Side-chain recognition between a minibinder and a Tox-PL-2 protein

The starting design was a helical minibinder of 65 residues, seated against surface loops of a Tox-PL-2 domain-containing protein from Cyanophyceae. All structures and binding outcomes described here were computed, and none was measured.

Target sequence: MTRDEVFEEVAKIISGYTVFQCVDCAAAIKAWLKANGIHGVHLQMTAIGRLKFIVSQRWQAGLDCIAQSGVHQGIEIYGRVFDNLSSEGLKRAEWMADFDCASGEFEVIELEKF

Starting binder: DEEIERELREILERAKRAGMSAQRAVAALYSRRKRAGEWPANSEEEVVRFLESEGYDDAFSRRRQ

Folding the sequences together gives this model.
């Protein structure tokens, strides 16, 4: 499959998910990529601090939260990170910078390189 | 401080009437204040102390996505 074809299929998967479904969305994307022999990275952001909300400009202009557990996930392929908030991928640095929380600090880990 | 506590009471009361979770209301407060440059050091601690004193469970661990 071409890169554009892969991105199109990932966008189709994302369209089946909404806010607060980041884990399910990431799992679905990863499962499809693995089934098609496409390598990627499963990423998790965790908000540091005592208030666990996360906001993103990609949802309600950042005026409503996208996570209440302090956790958000995405899947990186071909240098772009995909998640349930938009069908267009962001470069990892842009993806990480898109989020905010009360402390302004996050921990980002690679849950799995697949 | 007293100003953030008064605002917190107001937004939490409005959230309760609207069926919105306390955590979503606090996130909206954060976003407005942060954009206005009005989220100084210790604001998170003040908000947490207020929520605890008002009988809210730990807002950061209470709900699933």
């Amino acid at each position: 499959m071409t890169r554009d074809e892969v991105f199109e299929e990932v966008a189709k998967i994302i369209s089946g998910y909404t806010v607060f479904q980041c884990v399910d969305c990431a799992a679905a994307i990863k499962a499809w990529l693995k089934a098609n022999g496409i390598h990627g990275v499963h990423l998790q952001m965790t908000a540091i601090g005592r208030l666990k909300f996360i906001v993103s400009q990609r949802w309600q202009a950042g005026l409503d939260c996208i996570a209440q557990s302090g956790v958000h996930q995405g899947i990186e392929i071909y240098g772009r990170v995909f998640d349930n908030l938009s069908s267009e991928g962001l470069k990892r640095a842009e993806w990480m910078a898109d989020f905010d929380c009360a402390s302004g600090e996050f921990e980002v880990i690679e849950l799995e390189k697949f | 401080d007293e100003e953030i506590e008064r605002e917190l009471r107001e937004i939490l009361e409005r959230a309760k009437r609207a069926g919105m979770s306390a955590q979503r209301a606090v996130a909206a407060l954060y976003s407005r204040r942060k954009r206005a440059g009005e989220w100084p050091a210790n604001s998170e601690e003040e908000v947490v102390r207020f929520l605890e004193s008002e009988g809210y469970d730990d807002a950061f661990s209470r709900r699933r996505q």

The binder's second helix lay across target Phe53, touching it with Gln23, Ala27 and Tyr30, while binder Arg24 formed a salt bridge with target Asp64. From the third helix, Glu44, Val47, Val48 and Glu52 met the target loop bearing Arg50 and Leu51. The binder's tail reached toward target Phe20 and Ser69. Each trial mutated the current lead, meaning the best binder so far, and mutations were kept only where stated.

1. Gln23Arg+Val47Ile replaced a glutamine that hydrogen-bonded to the backbone of target Phe53 and Gln68, and a valine that rested on target Leu51. The pair was predicted to weaken binding greatly. No reliable binding pose emerged; either larger side chain may have crowded the interface.

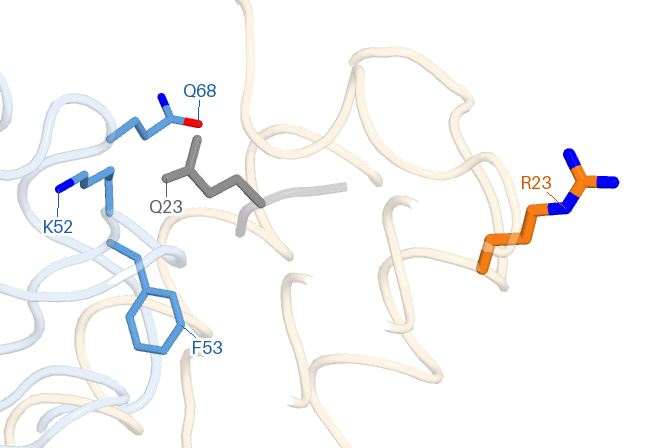
Gln23Arg overlaid on the earlier pose, with the old side chain gray, the new one orange, and target Lys52, Phe53 and Gln68 blue. Each close-up shows one of several predicted models, with close polar atoms joined by dashes; a bond that most other predictions lack is treated as absent in the text.

2. Ser61Asp changed a tail residue with no consistent target contact. The variant outperformed the starting design in silico and became the current lead. The aspartate only grazed target Gln68, and the tail lost a contact with target Leu51 and a hydrogen bond to target Ser69, so the contacts did not explain the gain.

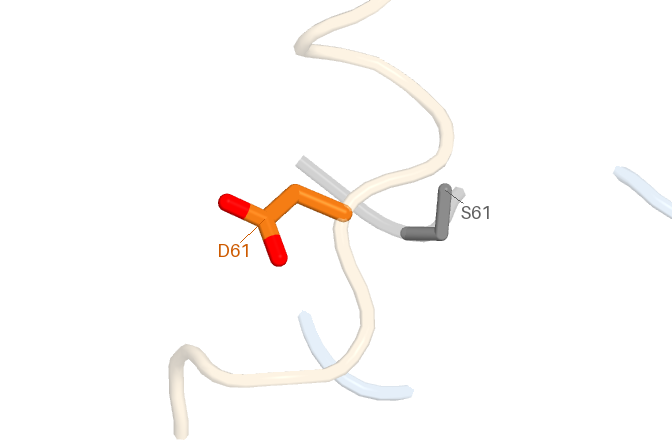
Ser61Asp, with no target residue near enough to be drawn.

3. Gln23Leu removed the amide that bonded to the backbone of target Phe53 and Gln68. It was predicted to strengthen binding and was kept. Leucine settled against target Lys52, Phe53 and Gln68, suggesting that nonpolar packing beside the aromatic ring was worth more than those hydrogen bonds.

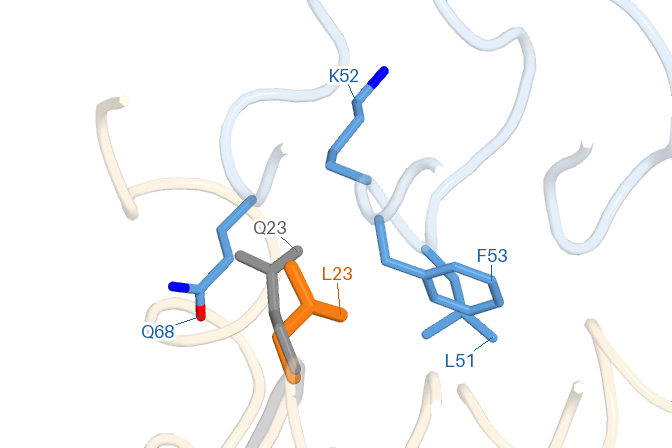
Gln23Leu beside target Leu51, Lys52, Phe53 and Gln68.

4. Glu44Gly+Phe60Asp altered a glutamate hydrogen-bonded to the backbone of target Arg50 and Leu51, and a phenylalanine that now lay against the same residues. In silico, the variant severely underperformed the current lead. Glycine scarcely reached target Leu51, and aspartate found no lasting partner. The loosened hold on this loop probably mattered, though the mutations' effects could not be separated.

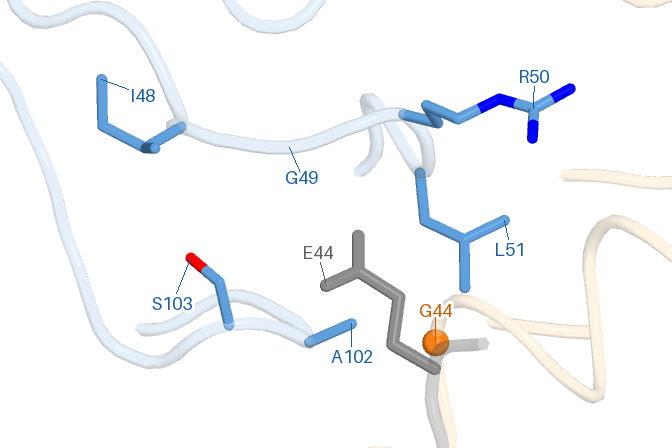
Glu44Gly with target Ile48 through Leu51, Ala102 and Ser103.

5. Val48Leu lengthened a side chain in contact with target Arg50 and Leu51. Predicted binding weakened sharply. Leucine touched the same residues, but binder Trp39 lost its hydrogen bond to the backbone of target Ala102, hinting that the extra bulk had shifted the fit nearby.

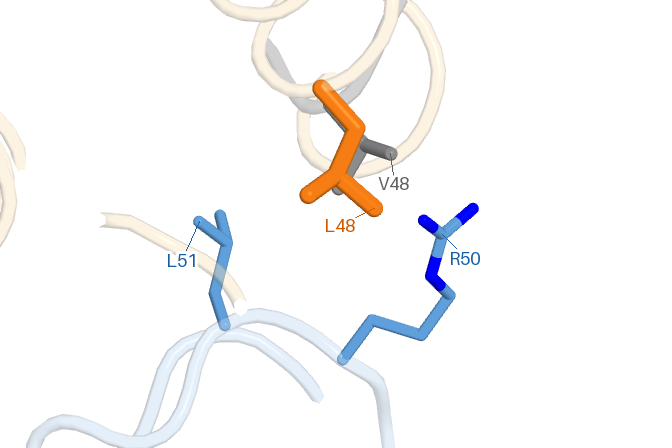
Val48Leu next to target Arg50 and Leu51.

6. Leu23Tyr put an aromatic ring where leucine met target Lys52, Phe53 and Gln68. It underperformed by a wide margin in silico. Tyrosine retained only the contact with target Phe53, and binder Arg24 came away from target Cys65. The site apparently accommodated leucine better than a long, rigid ring.

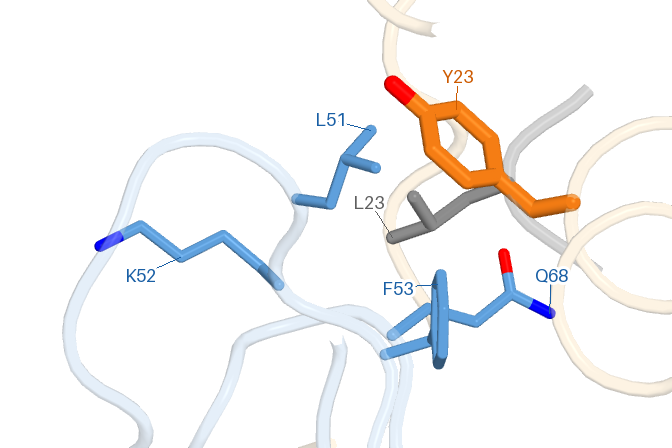
Leu23Tyr with target Leu51, Lys52, Phe53 and Gln68.

7. Ala27Pro changed a small residue of the second helix that sat against target Phe53. The mutation was predicted to weaken binding severely. The complex could not be modelled with confidence, plausibly because proline, lacking a backbone amide hydrogen, disrupted the helix.

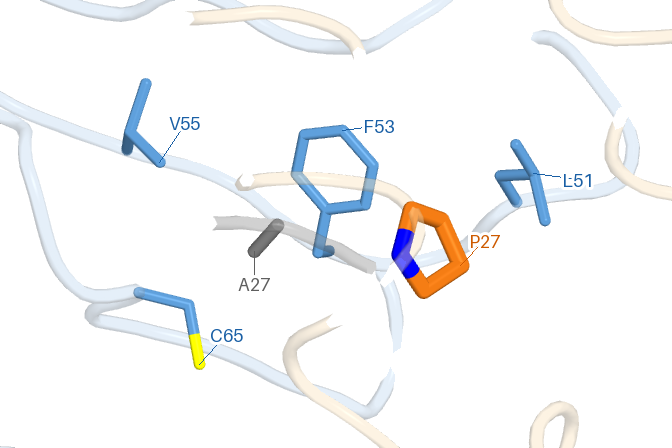
Ala27Pro superimposed on the earlier pose, near target Leu51, Phe53, Val55 and Cys65.

8. Ala15Gly+Ala28Leu replaced a first-helix alanine with no regular target contact and a second-helix alanine that brushed target Leu63. The pair outperformed the current lead in silico, and both mutations were carried forward. Gly15 stayed out of contact, while Leu28 leaned on target Asp64. Binder Ser31 gained a hydrogen bond to the backbone of target Leu63, and the salt bridge to target Arg50 passed from binder Glu52 to Glu45. Fuller coverage of the target's Leu63 loop may have helped, but neither mutation was tested alone.

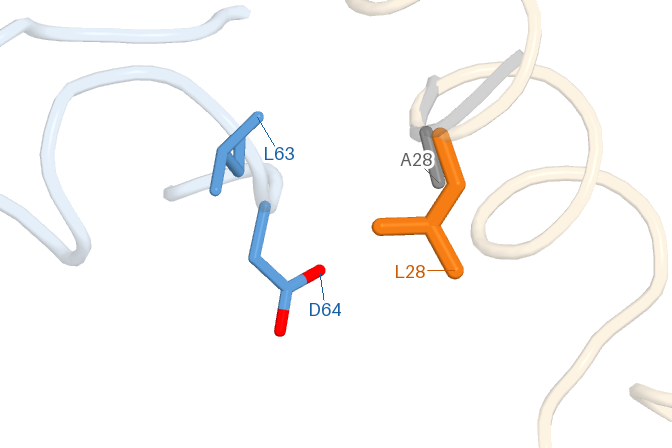
Ala28Leu beside target Leu63 and Asp64.

9. Val26Phe+Tyr30Gln changed a valine that skimmed target Leu51 and Phe53, and a tyrosine that touched target Phe53, Cys101 and Ala102 while hydrogen-bonding to target Asp100 and the Cys101 backbone. A large weakening of binding was predicted. No dependable pose was found, leaving crowding at position 26 and loss of the ring at 30 as possible causes.

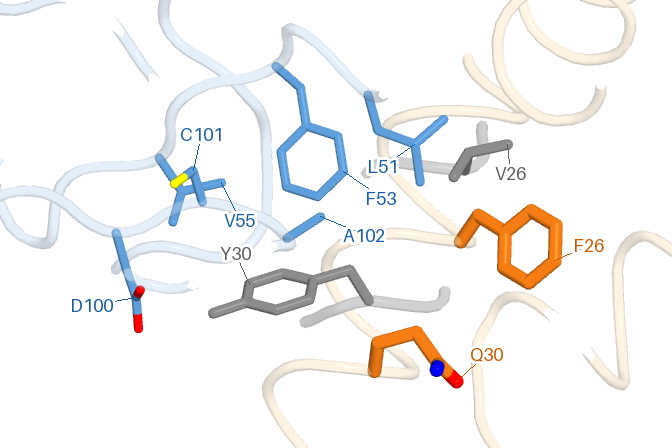
Val26Phe+Tyr30Gln overlaid on the earlier pose, with target Leu51, Phe53, Val55 and Asp100 through Ala102.

10. Tyr30Phe+Arg62Asp removed the hydroxyl from that same tyrosine and reversed the charge of a tail residue that lightly touched target Arg50. Together they were predicted to strengthen binding, and both entered the current lead. Phe30 gave up the hydrogen bonds but nestled against target Phe53, Asp100, Cys101 and Ala102, while Asp62 met target Ser69. Binder Lys34 formed a salt bridge with target Asp100, perhaps compensating for the hydroxyl, and target Arg50 paired with binder Glu52 again. The credit could not be divided between the mutations.

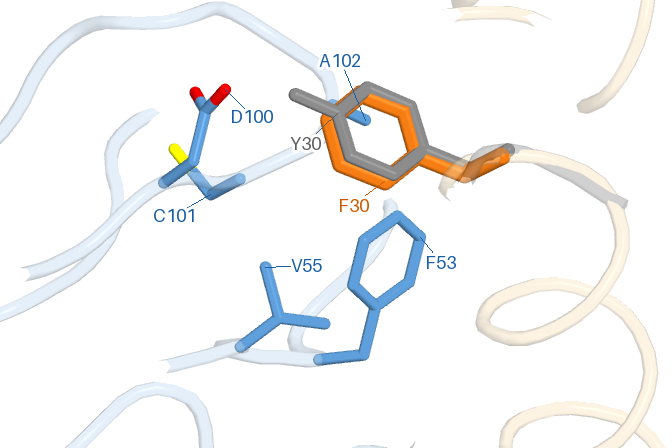
Tyr30Phe among target Phe53, Val55, Asp100, Cys101 and Ala102.

11. Leu28Lys+Phe30Leu exchanged the leucine on target Asp64 and the ring lying between target Phe53 and the Asp100 loop. The variant underperformed markedly in silico. Lys28 made a salt bridge with target Asp64 and a hydrogen bond to the target's Leu63 backbone, but Leu30 no longer reached target Asp100 or Cys101. The new polar contacts may have been too little to offset the lost packing.

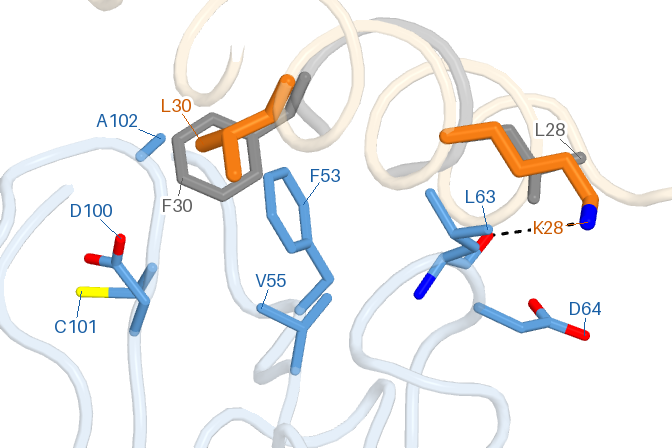
Leu28Lys+Phe30Leu with target Phe53, Leu63, Asp64 and Asp100 through Ala102.

12. Leu23Ala+Phe60Tyr shortened a leucine that by then touched target Leu51, Lys52, Phe53 and Gln68, and added a hydroxyl to the ring on target Arg50. Binding was predicted to weaken substantially. Ala23 reached only target Gln68, and Tyr60 moved to target Leu51. Lost packing at position 23 was a plausible cause, although this trial alone could not establish it.

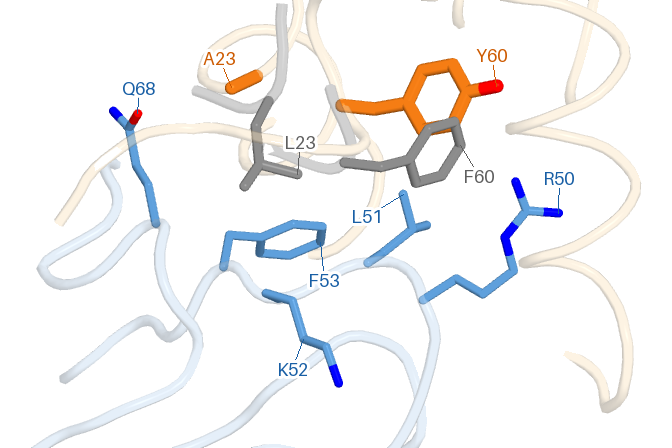
Leu23Ala+Phe60Tyr with target Arg50 through Phe53 and Gln68.

13. Asp62Glu+Gln65Leu altered two tail residues that met target Ser69, the first by packing and the second through a hydrogen bond between backbones. Predicted binding was essentially unchanged, and the current lead stood. Glu62 made only glancing contacts, while Leu65 touched target Phe20 and bonded through its backbone to target Gln68. The tail seemed to have traded one arrangement for a comparable one.

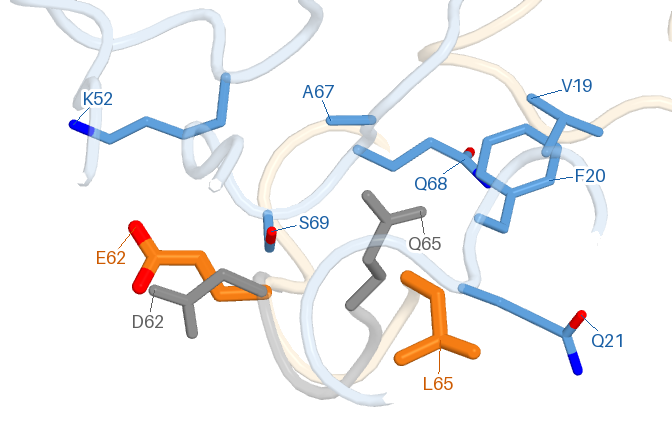
Asp62Glu+Gln65Leu near target Phe20, Lys52, Gln68 and Ser69.

14. Ala27Leu+Phe30Gln changed two residues resting on target Phe53, the latter also on target Asp100 through Ala102. In silico, the pair heavily underperformed the current lead. Its placement on the target was uncertain. Leucine may have been too large for the alanine's space, glutamine may have been a poor substitute for the ring, or both.

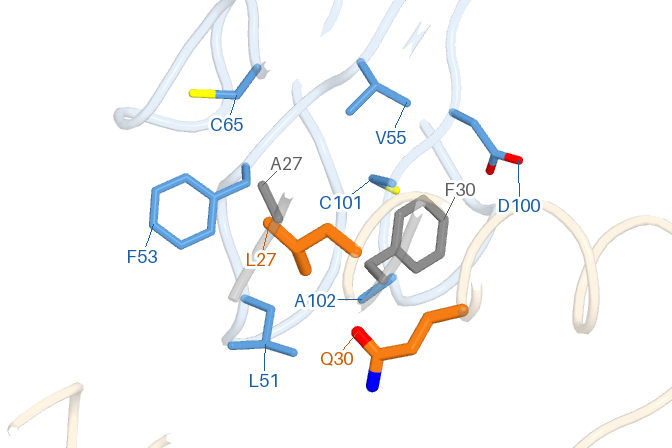
Ala27Leu+Phe30Gln superimposed on the earlier pose, with target Leu51, Phe53, Cys65 and Asp100 through Ala102.

15. Asp62Leu made the tail residue beside target Ser69 nonpolar. It was predicted to weaken binding. Leucine hardly met target Gln68 or Ser69, and binder Leu23 lost touch with target Leu51 and Lys52. A polar side chain probably suited this lightly buried position better.

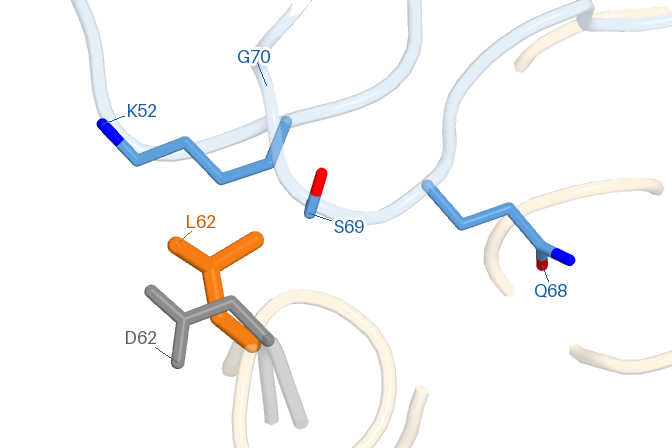
Asp62Leu near target Lys52, Gln68, Ser69 and Gly70.

16. Leu23Ala, now alone, trimmed the side chain spanning target Leu51, Lys52, Phe53 and Gln68. It greatly underperformed in silico. Alanine again touched only target Gln68, and binder Leu28 and Ser31 lost interactions with target Asp64 and Leu63, respectively. This mutation was thus sufficient for a large predicted loss without Phe60Tyr, probably because it left the site underfilled.

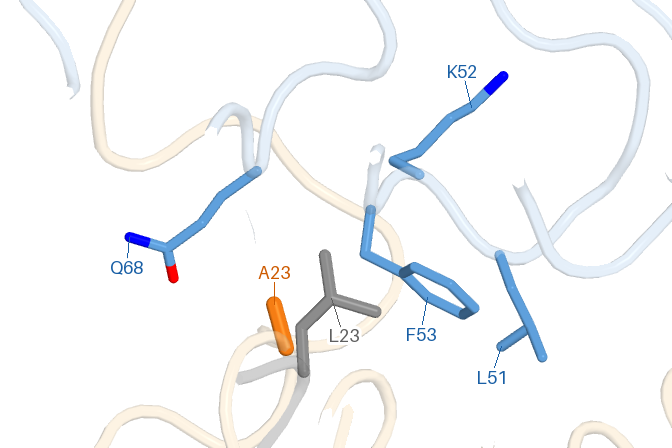
Leu23Ala beside target Leu51, Lys52, Phe53 and Gln68.

17. Ser31Asp placed a charge where serine hydrogen-bonded to the backbone of target Gly62 and Leu63. The change was predicted to weaken binding drastically. No trustworthy pose resulted. Aspartate, larger and normally unable to donate a side-chain hydrogen bond, may have been repelled by the loop's carbonyl oxygens.

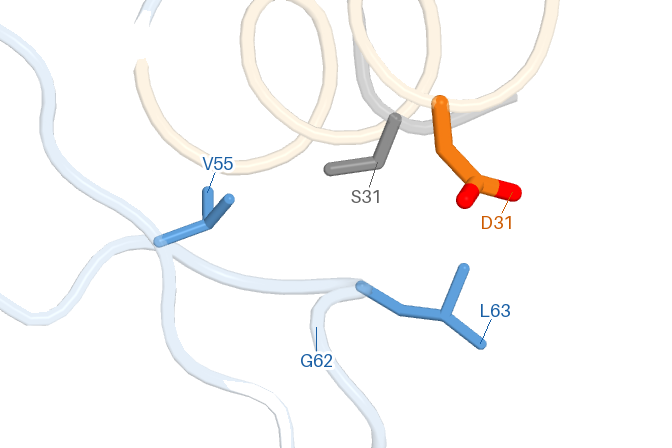
Ser31Asp with target Val55, Gly62 and Leu63.

The best design overall came from trial 10. It carried Ala15Gly+Gln23Leu+Ala28Leu+Tyr30Phe+Ser61Asp+Arg62Asp, had a confidently modelled interface, and far outperformed the starting design in silico.

Final binder: DEEIERELREILERGKRAGMSALRAVALLFSRRKRAGEWPANSEEEVVRFLESEGYDDAFDDRRQ

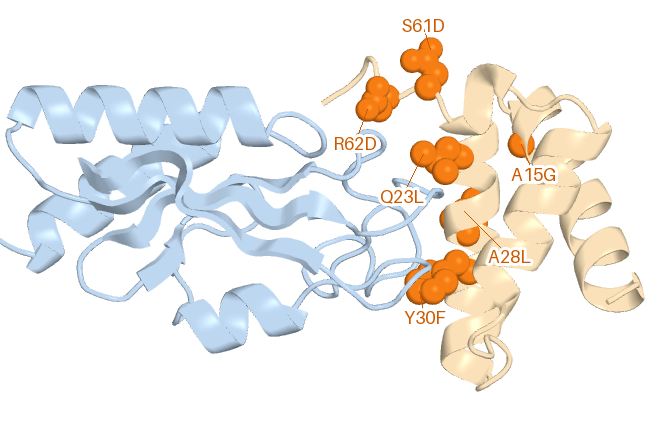
The final complex, with the target pale blue, the binder pale orange, and side chains that differ from the start shown as orange spheres.

Against this target, the predictions favored a closely fitted nonpolar face around target Phe53. At binder position 23, leucine did better than glutamine and much better than alanine or tyrosine. Alanine at 27 and an aromatic ring at 30 completed that face, with leucine at 28 resting on target Asp64, although the evidence for 28, 30 and the size limit at 27 came only from paired mutations.

Around this core, the favored design held the target's loop backbones through a small hydrogen-bond donor, Ser31, and an acceptor, Glu44, and set Val48 against target Arg50 and Leu51. Binder Arg24, Lys34 and Glu52 complemented target Asp64, Asp100 and Arg50, respectively, but were never mutated. Acidic residues were favored at tail positions 61 and 62, for reasons the contacts left unclear. The predictions argued against proline at 27, aspartate at 31, leucine at 48 or 62, and removing the side chains of Glu44 and Phe60 from the interface together.